Mutating a minibinder against phosphoglycerate mutase

The surface covered by this binder, on a phosphoglycerate mutase from Alphaproteobacteria, comprised a helix bearing both nonpolar and charged side chains, several nearby loops, and the tail of the target chain. The 71-residue minibinder met it mainly through helix 3, with further contacts from helix 1 and its loops.

Target sequence: MSLIYLVRHAEPAATWGAHPNPGLSELGHQQAEAAAKRLADVGAKKLLTSPLARCQETAQPSAAALDFTPHIEPRVAEIPVPAHVTDHRDWLTKVMSGSWQDGHVDQGLRDWRDQIGQALLEINQDTLVFSHFVAINAAVGIATKSHSVTCFKPGHASVTILRNVGGTLTVESLGEEAPIRLT

Starting binder: MTEEELYKYMLDTLKTDYKVDFSGFSEKGKRELVKEFIENLAEFPKDMSLIEWVIASDSFVEVLVKKYKGQ

Co-folded model of the target and the binder:
């Protein structure tokens, strides 16, 4: 039985939409430091991170505090946008508000979701996992047997705890949700 | 595009892209919801990433649905 601490990356740096892999904003670095303090005493033995800069930067204060070498886990990376999609915003809006069973969700996306579940089920020690909004939702959806792409709205640097019990994922606690503020 | 055409377009967008169920909404409730949605989308930071934009807009739609449902 292993605890899995799913950490959503902290606030990314602002981009002009063309930057594929931003790191953290100044606030994001503060959020990453605060997360490391909350995670210092949970008894984790390993640290996995998405390869994307914002996840690796979010992981760094925890890695330093615990003297861990982060392991890159590509299966917990950001949701891929299929090459044929021309309007990425429209497509992501439809996907994220819908179901994994919807017709515009192709098998490649369902395979991506299943690979997240497989990565987490391979965890056999208490582990920190730094990942993304959609990936964390996919993990929660698998654990709760939900077909929804978005099950909840984890905030930046929030910690969602899953449990791997003999090859079954369960939700121990959901991370703090993002506030709904536009101004 | 006329104001009526924009309203119908945005109402359809909320139904299809955001999966909003408008059963239980009056016509006034729908129009106020769409008006506030359009006004607040204009306030989104222009340098917001695609994922963050989608998360923020979906969160705001949830707020608006709760605010206007049953009106």

Every structure and every effect on binding described here came from computation, and none was measured. Each round mutated the parent, meaning the best design so far, and was judged against it. Mutations always refer to the binder.

1. K19R/E62K changed a loop lysine that rested on target S97 and a helix 3 glutamate that formed a salt bridge with target K153. The pair was predicted to be neutral, and the parent was kept. R19 added a salt bridge to target D102 and hydrogen bonds to H104 and the K94 backbone, while K62 put a positive charge beside K153. A gain and a loss may have cancelled.

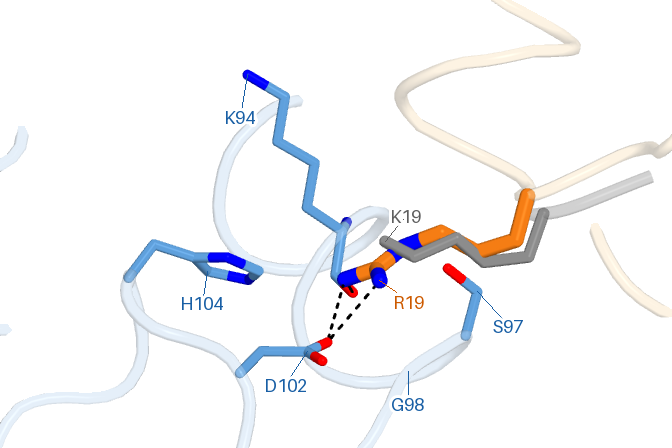
K19R, with the old side chain in gray, the new one in orange, and target K94, S97, D102 and H104 in blue. Only one of the repeated predictions is pictured each time, with dashes for its possible hydrogen bonds; only those that persist from model to model count as bonds in the text.

2. E62D shortened the acidic partner of target K153 by one carbon. Predicted affinity was essentially unchanged, so E62 stayed. Aspartate still made the salt bridge, suggesting some freedom in side-chain length.

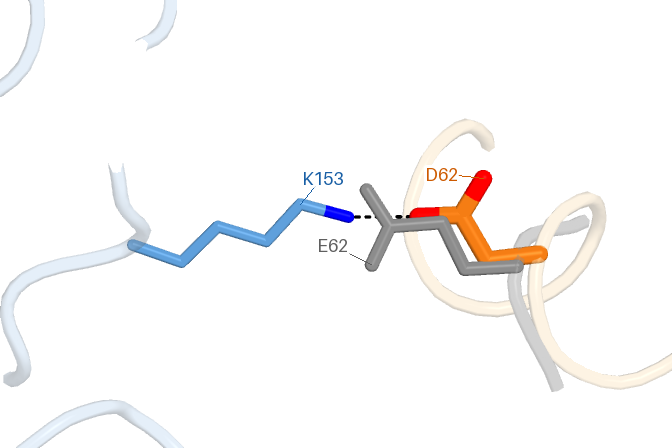
E62D beside target K153.

3. K19M/S59D replaced the lysine on target S97 and a helix 3 serine that hydrogen-bonded to target K153 and touched I180. The variant scored below the parent and was dropped. It could not be placed reliably on the target, so no contacts explained the loss, and neither mutation could be singled out.

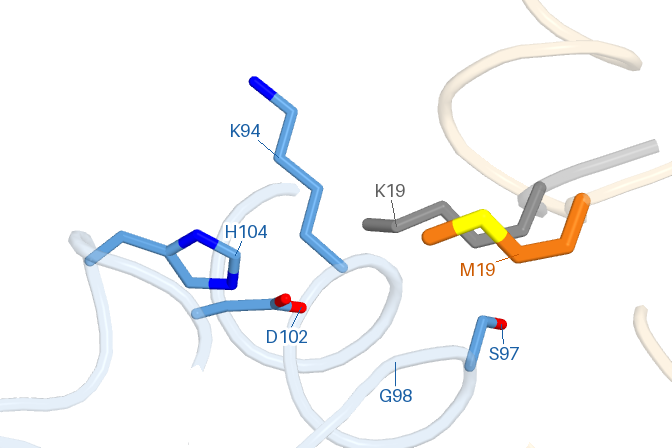
K19M near target K94, S97, D102 and H104.

4. K19T put a short, uncharged residue in place of the lysine lying against target S97. It was predicted to be neutral and was not retained. Threonine only grazed S97, which implied that the lysine's contact contributed little.

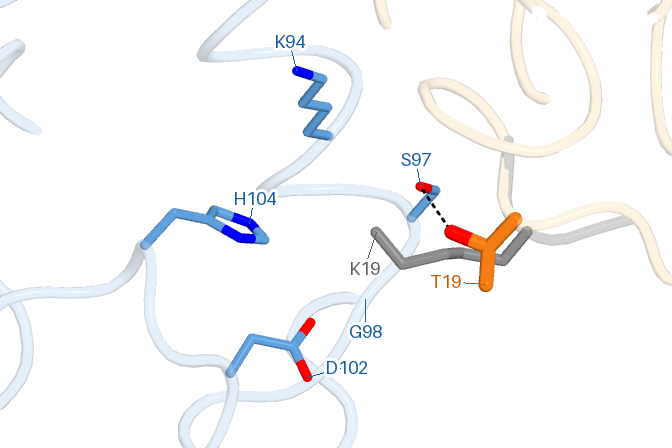
K19T near target S97, G98 and D102.

5. I51E introduced a charge in helix 3, where isoleucine sat against target E78 and L92. The mutation was predicted to be deleterious and was rejected. No dependable model of the complex emerged, but a carboxylate would probably be ill suited to a site between another acid and a leucine.

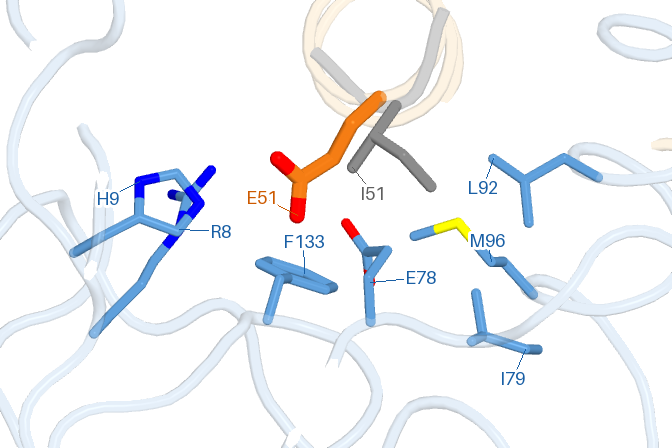
I51E among target E78, L92, M96 and F133.

6. E62I exchanged the glutamate paired with target K153 for a branched hydrocarbon. Predicted affinity was lower, and the parent stood. The binding geometry was uncertain. Losing the salt bridge may not have been the whole cause, since lysine had been tolerated here alongside K19R; the position may simply prefer polar residues.

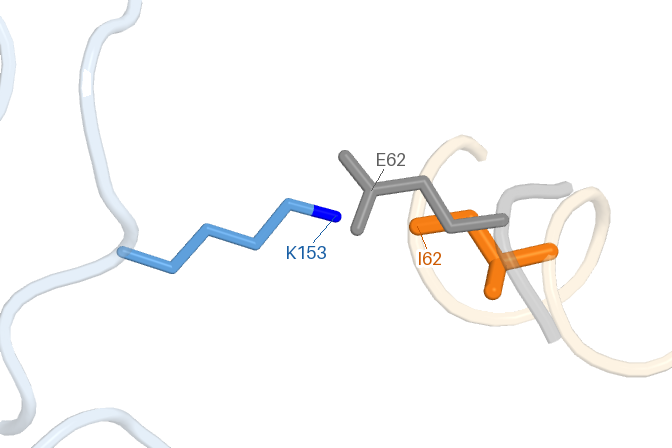
E62I beside target K153.

7. D58M removed the other helix 3 salt bridge to target K153. It was predicted to stabilize the complex greatly, and the variant became the parent. M58 lay against target M96 and T150. Elsewhere, binder K19 reached target G98 and binder D47 reached W16, while hydrogen bonds from binder D17 to S97 and binder S59 to K153 disappeared. Covering nonpolar surface with a flexible methionine probably outweighed the lost polar contacts, which must compete with water.

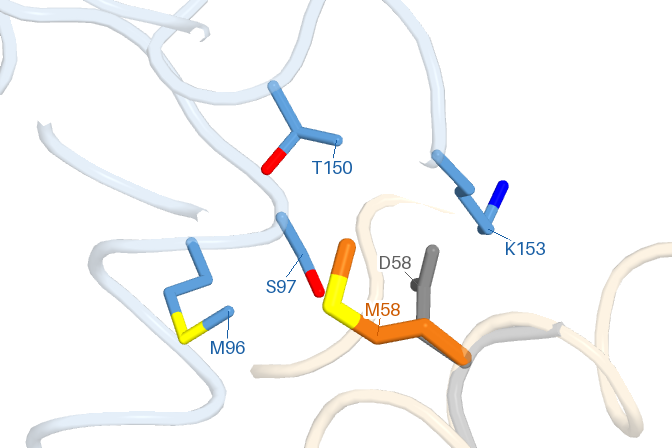
D58M with target M96, S97, T150 and K153.

8. D17Y altered a helix 1 aspartate that formed a salt bridge with target K94 but lay near the like charge of D90. The variant scored below its parent and was discarded. Tyrosine touched both residues and hydrogen-bonded to D90, but the salt bridge was gone, as was the contact of binder K19 with target G98. The bulky ring may have fitted poorly despite relieving the repulsion.

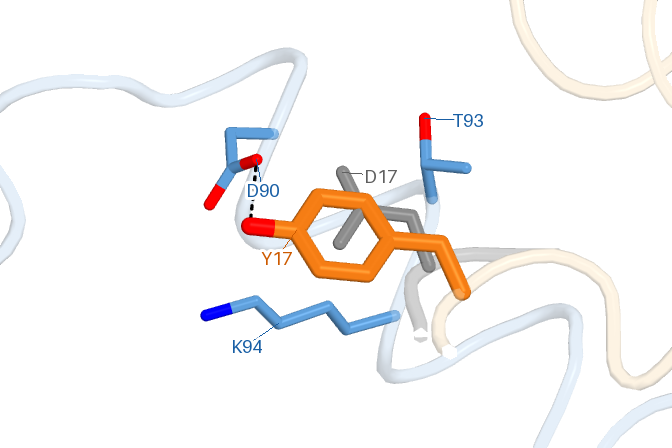
D17Y near target D90, T93 and K94.

9. L50E/V54Y changed two helix 3 residues facing the target helix: L50 touched H88, R89 and L92, and V54 touched L92, T93 and M96. Predicted affinity was far lower, and neither was kept. The model gave no trustworthy placement. Burying a charge, crowding a snug site with a ring, or both could have been responsible.

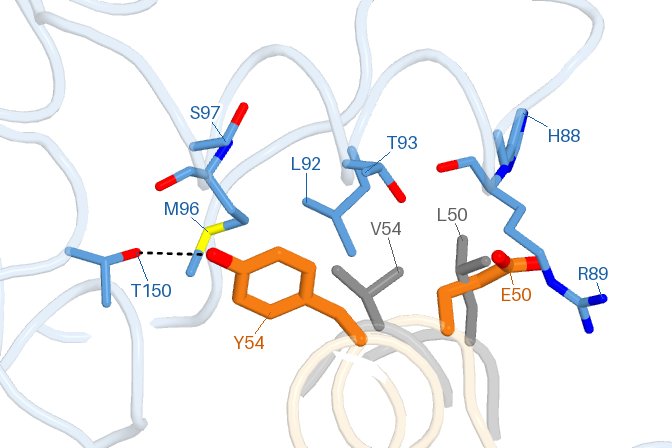
L50E/V54Y against target H88, R89, L92, T93 and M96.

10. V63M lengthened a helix 3 side chain that met target I180. The variant scored level with the parent, which remained in place. Methionine met the same residue, so the extra length apparently added nothing.

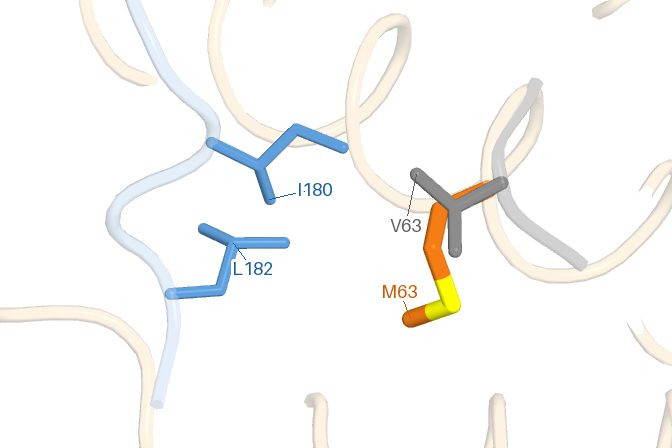
V63M near target I180 and L182.

11. S49D/E52D changed a loop serine that brushed target T15 and a helix 3 glutamate that paired with target R8, hydrogen-bonded to H156 and touched P12. The combination was predicted to be beneficial and was carried forward. D52 kept both polar interactions, and D49 now contacted P12. Binder I51, I55 and A56 gained contacts with target F133, K153 and R181, respectively. Helix 3 may have settled closer, though neither mutation was tested alone.

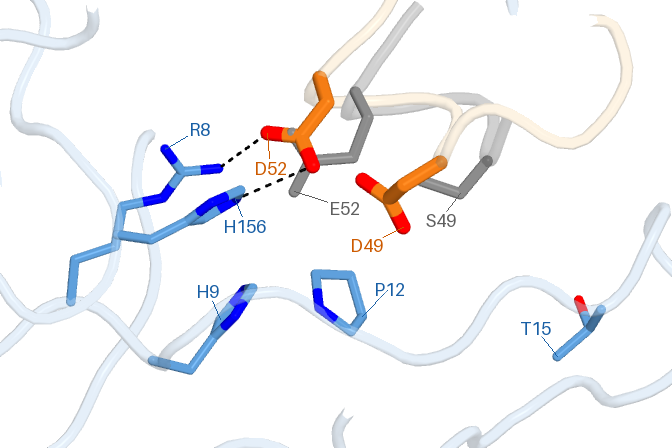
S49D/E52D with target R8, P12, T15 and H156.

12. D47V placed a nonpolar residue in a loop where aspartate leaned on target A14 and W16. It was predicted to destabilize the complex, so D47 stayed. Valine kept both neighbors, but binder A56 lost target R181. The local contacts did not explain the result; a change in loop shape was one possibility.

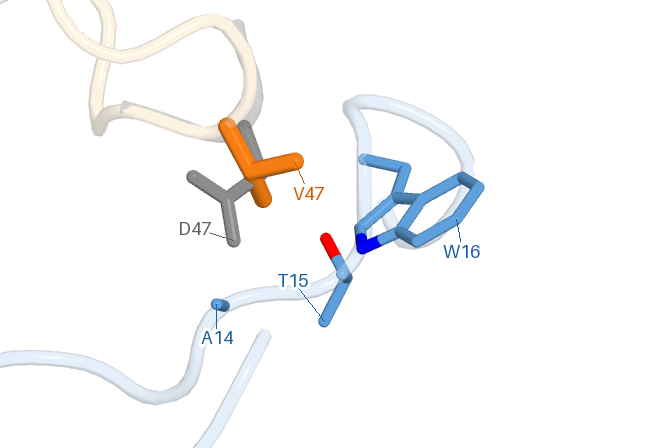
D47V beside target A14, T15 and W16.

13. F60I replaced a helix 3 ring that rested on target L182. Predicted affinity was higher, making this the new parent. I60 only skimmed target R181 and L182, but in binder helix 2, N40 gained hydrogen bonds to target T183 and E43 came against the same residue. The smaller side chain perhaps let the target's tail approach helix 2.

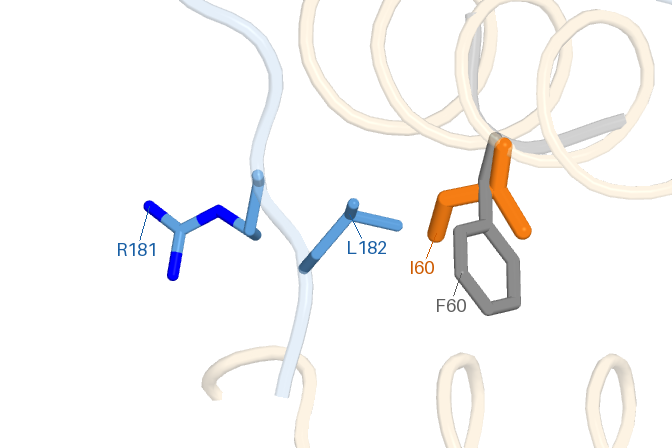
F60I beside target R181 and L182.

14. D17E/K46L lengthened the aspartate near target D90, which by now touched K94 without a salt bridge, and replaced a loop lysine that grazed target W16. The pair was predicted to be neutral and was set aside. E17 shifted its contact from K94 to the like-charged D90, L46 settled on W16, and binder K19 paired with target D102. These changes may have been small or offsetting.

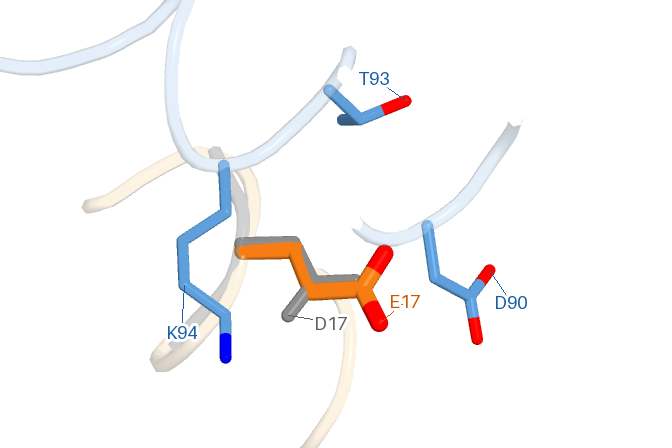
D17E near target D90, T93 and K94.

15. I51F enlarged the residue nestled among target L92, M96 and F133. Predicted affinity held steady, and I51 was retained. The ring kept L92 and M96 and traded F133 for E78, I79 and V134, while binder I55 gained target M96. Taken with I51E, this suggested a site more sensitive to charge than to size.

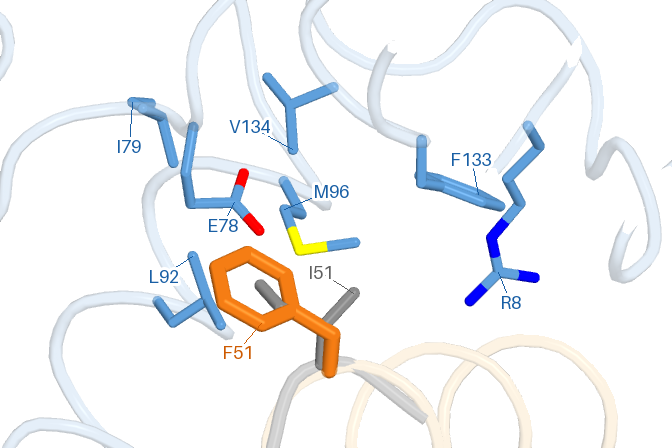
I51F among target E78, I79, L92, M96, F133 and V134.

16. D17Q/V63F removed the charge near target D90 and K94 and enlarged the valine on target I180. The variant scored about the same as the parent and was not adopted. Q17 hydrogen-bonded to D90, and F63 spanned I180 and L182. Binder K19 paired with target D102, but binder I51 lost F133. The added contacts seemed to bring no net advantage.

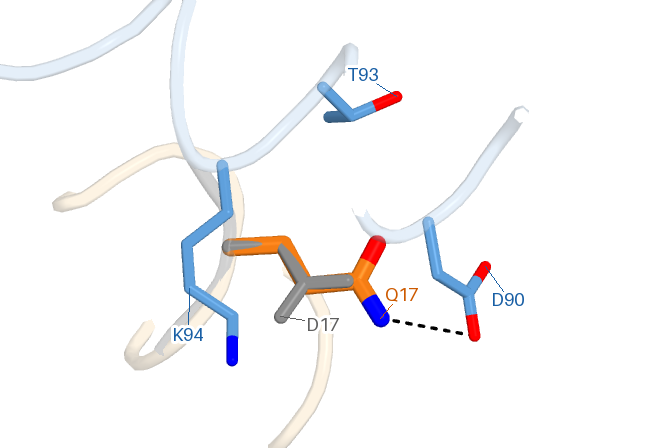
D17Q near target D90, T93 and K94.

17. K46P/I51M changed the lysine at the edge of target W16 and the isoleucine against target L92, M96 and F133. Together they were predicted to be neutral, leaving the parent unchanged. P46 lay on W16, M51 exchanged F133 for V134, and binder S59 touched target K153. Position 51 again appeared to accept a different nonpolar shape.

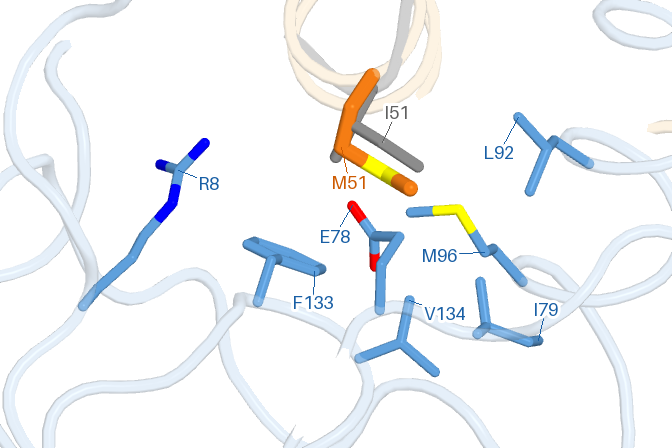
I51M among target L92, M96, F133 and V134.

The best design came from round 13 and carried S49D/E52D/D58M/F60I. Its predicted affinity was far higher than that of the starting binder, and its interface was modelled with confidence.

Final binder: MTEEELYKYMLDTLKTDYKVDFSGFSEKGKRELVKEFIENLAEFPKDMDLIDWVIASMSIVEVLVKKYKGQ

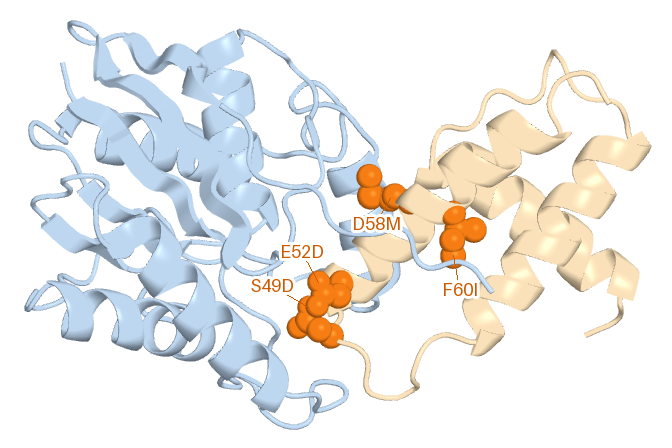
The final complex, with the target in pale blue, the binder in pale orange, and the side chains from S49D/E52D/D58M/F60I as orange spheres.

Overall, the predictions favored a nonpolar face on binder helix 3, with L50, I51, V54, I55 and M58 covering target L92, M96, F133 and T150. Methionine in place of aspartate at 58 gave the largest predicted gain. Beside this face, they favored an acid at 52 to meet target R8 and H156, best as aspartate together with D49, and a polar residue at 62 near target K153. Isoleucine was preferred to phenylalanine at 60, accompanied by contacts from binder N40 and E43 to target T183.

Binder positions 19, 46 and 63 tolerated several side chains without improvement. The predictions argued against an acid at 51, the L50E/V54Y and K19M/S59D pairs, tyrosine at 17, and branched nonpolar residues in place of the acids at 47 and 62.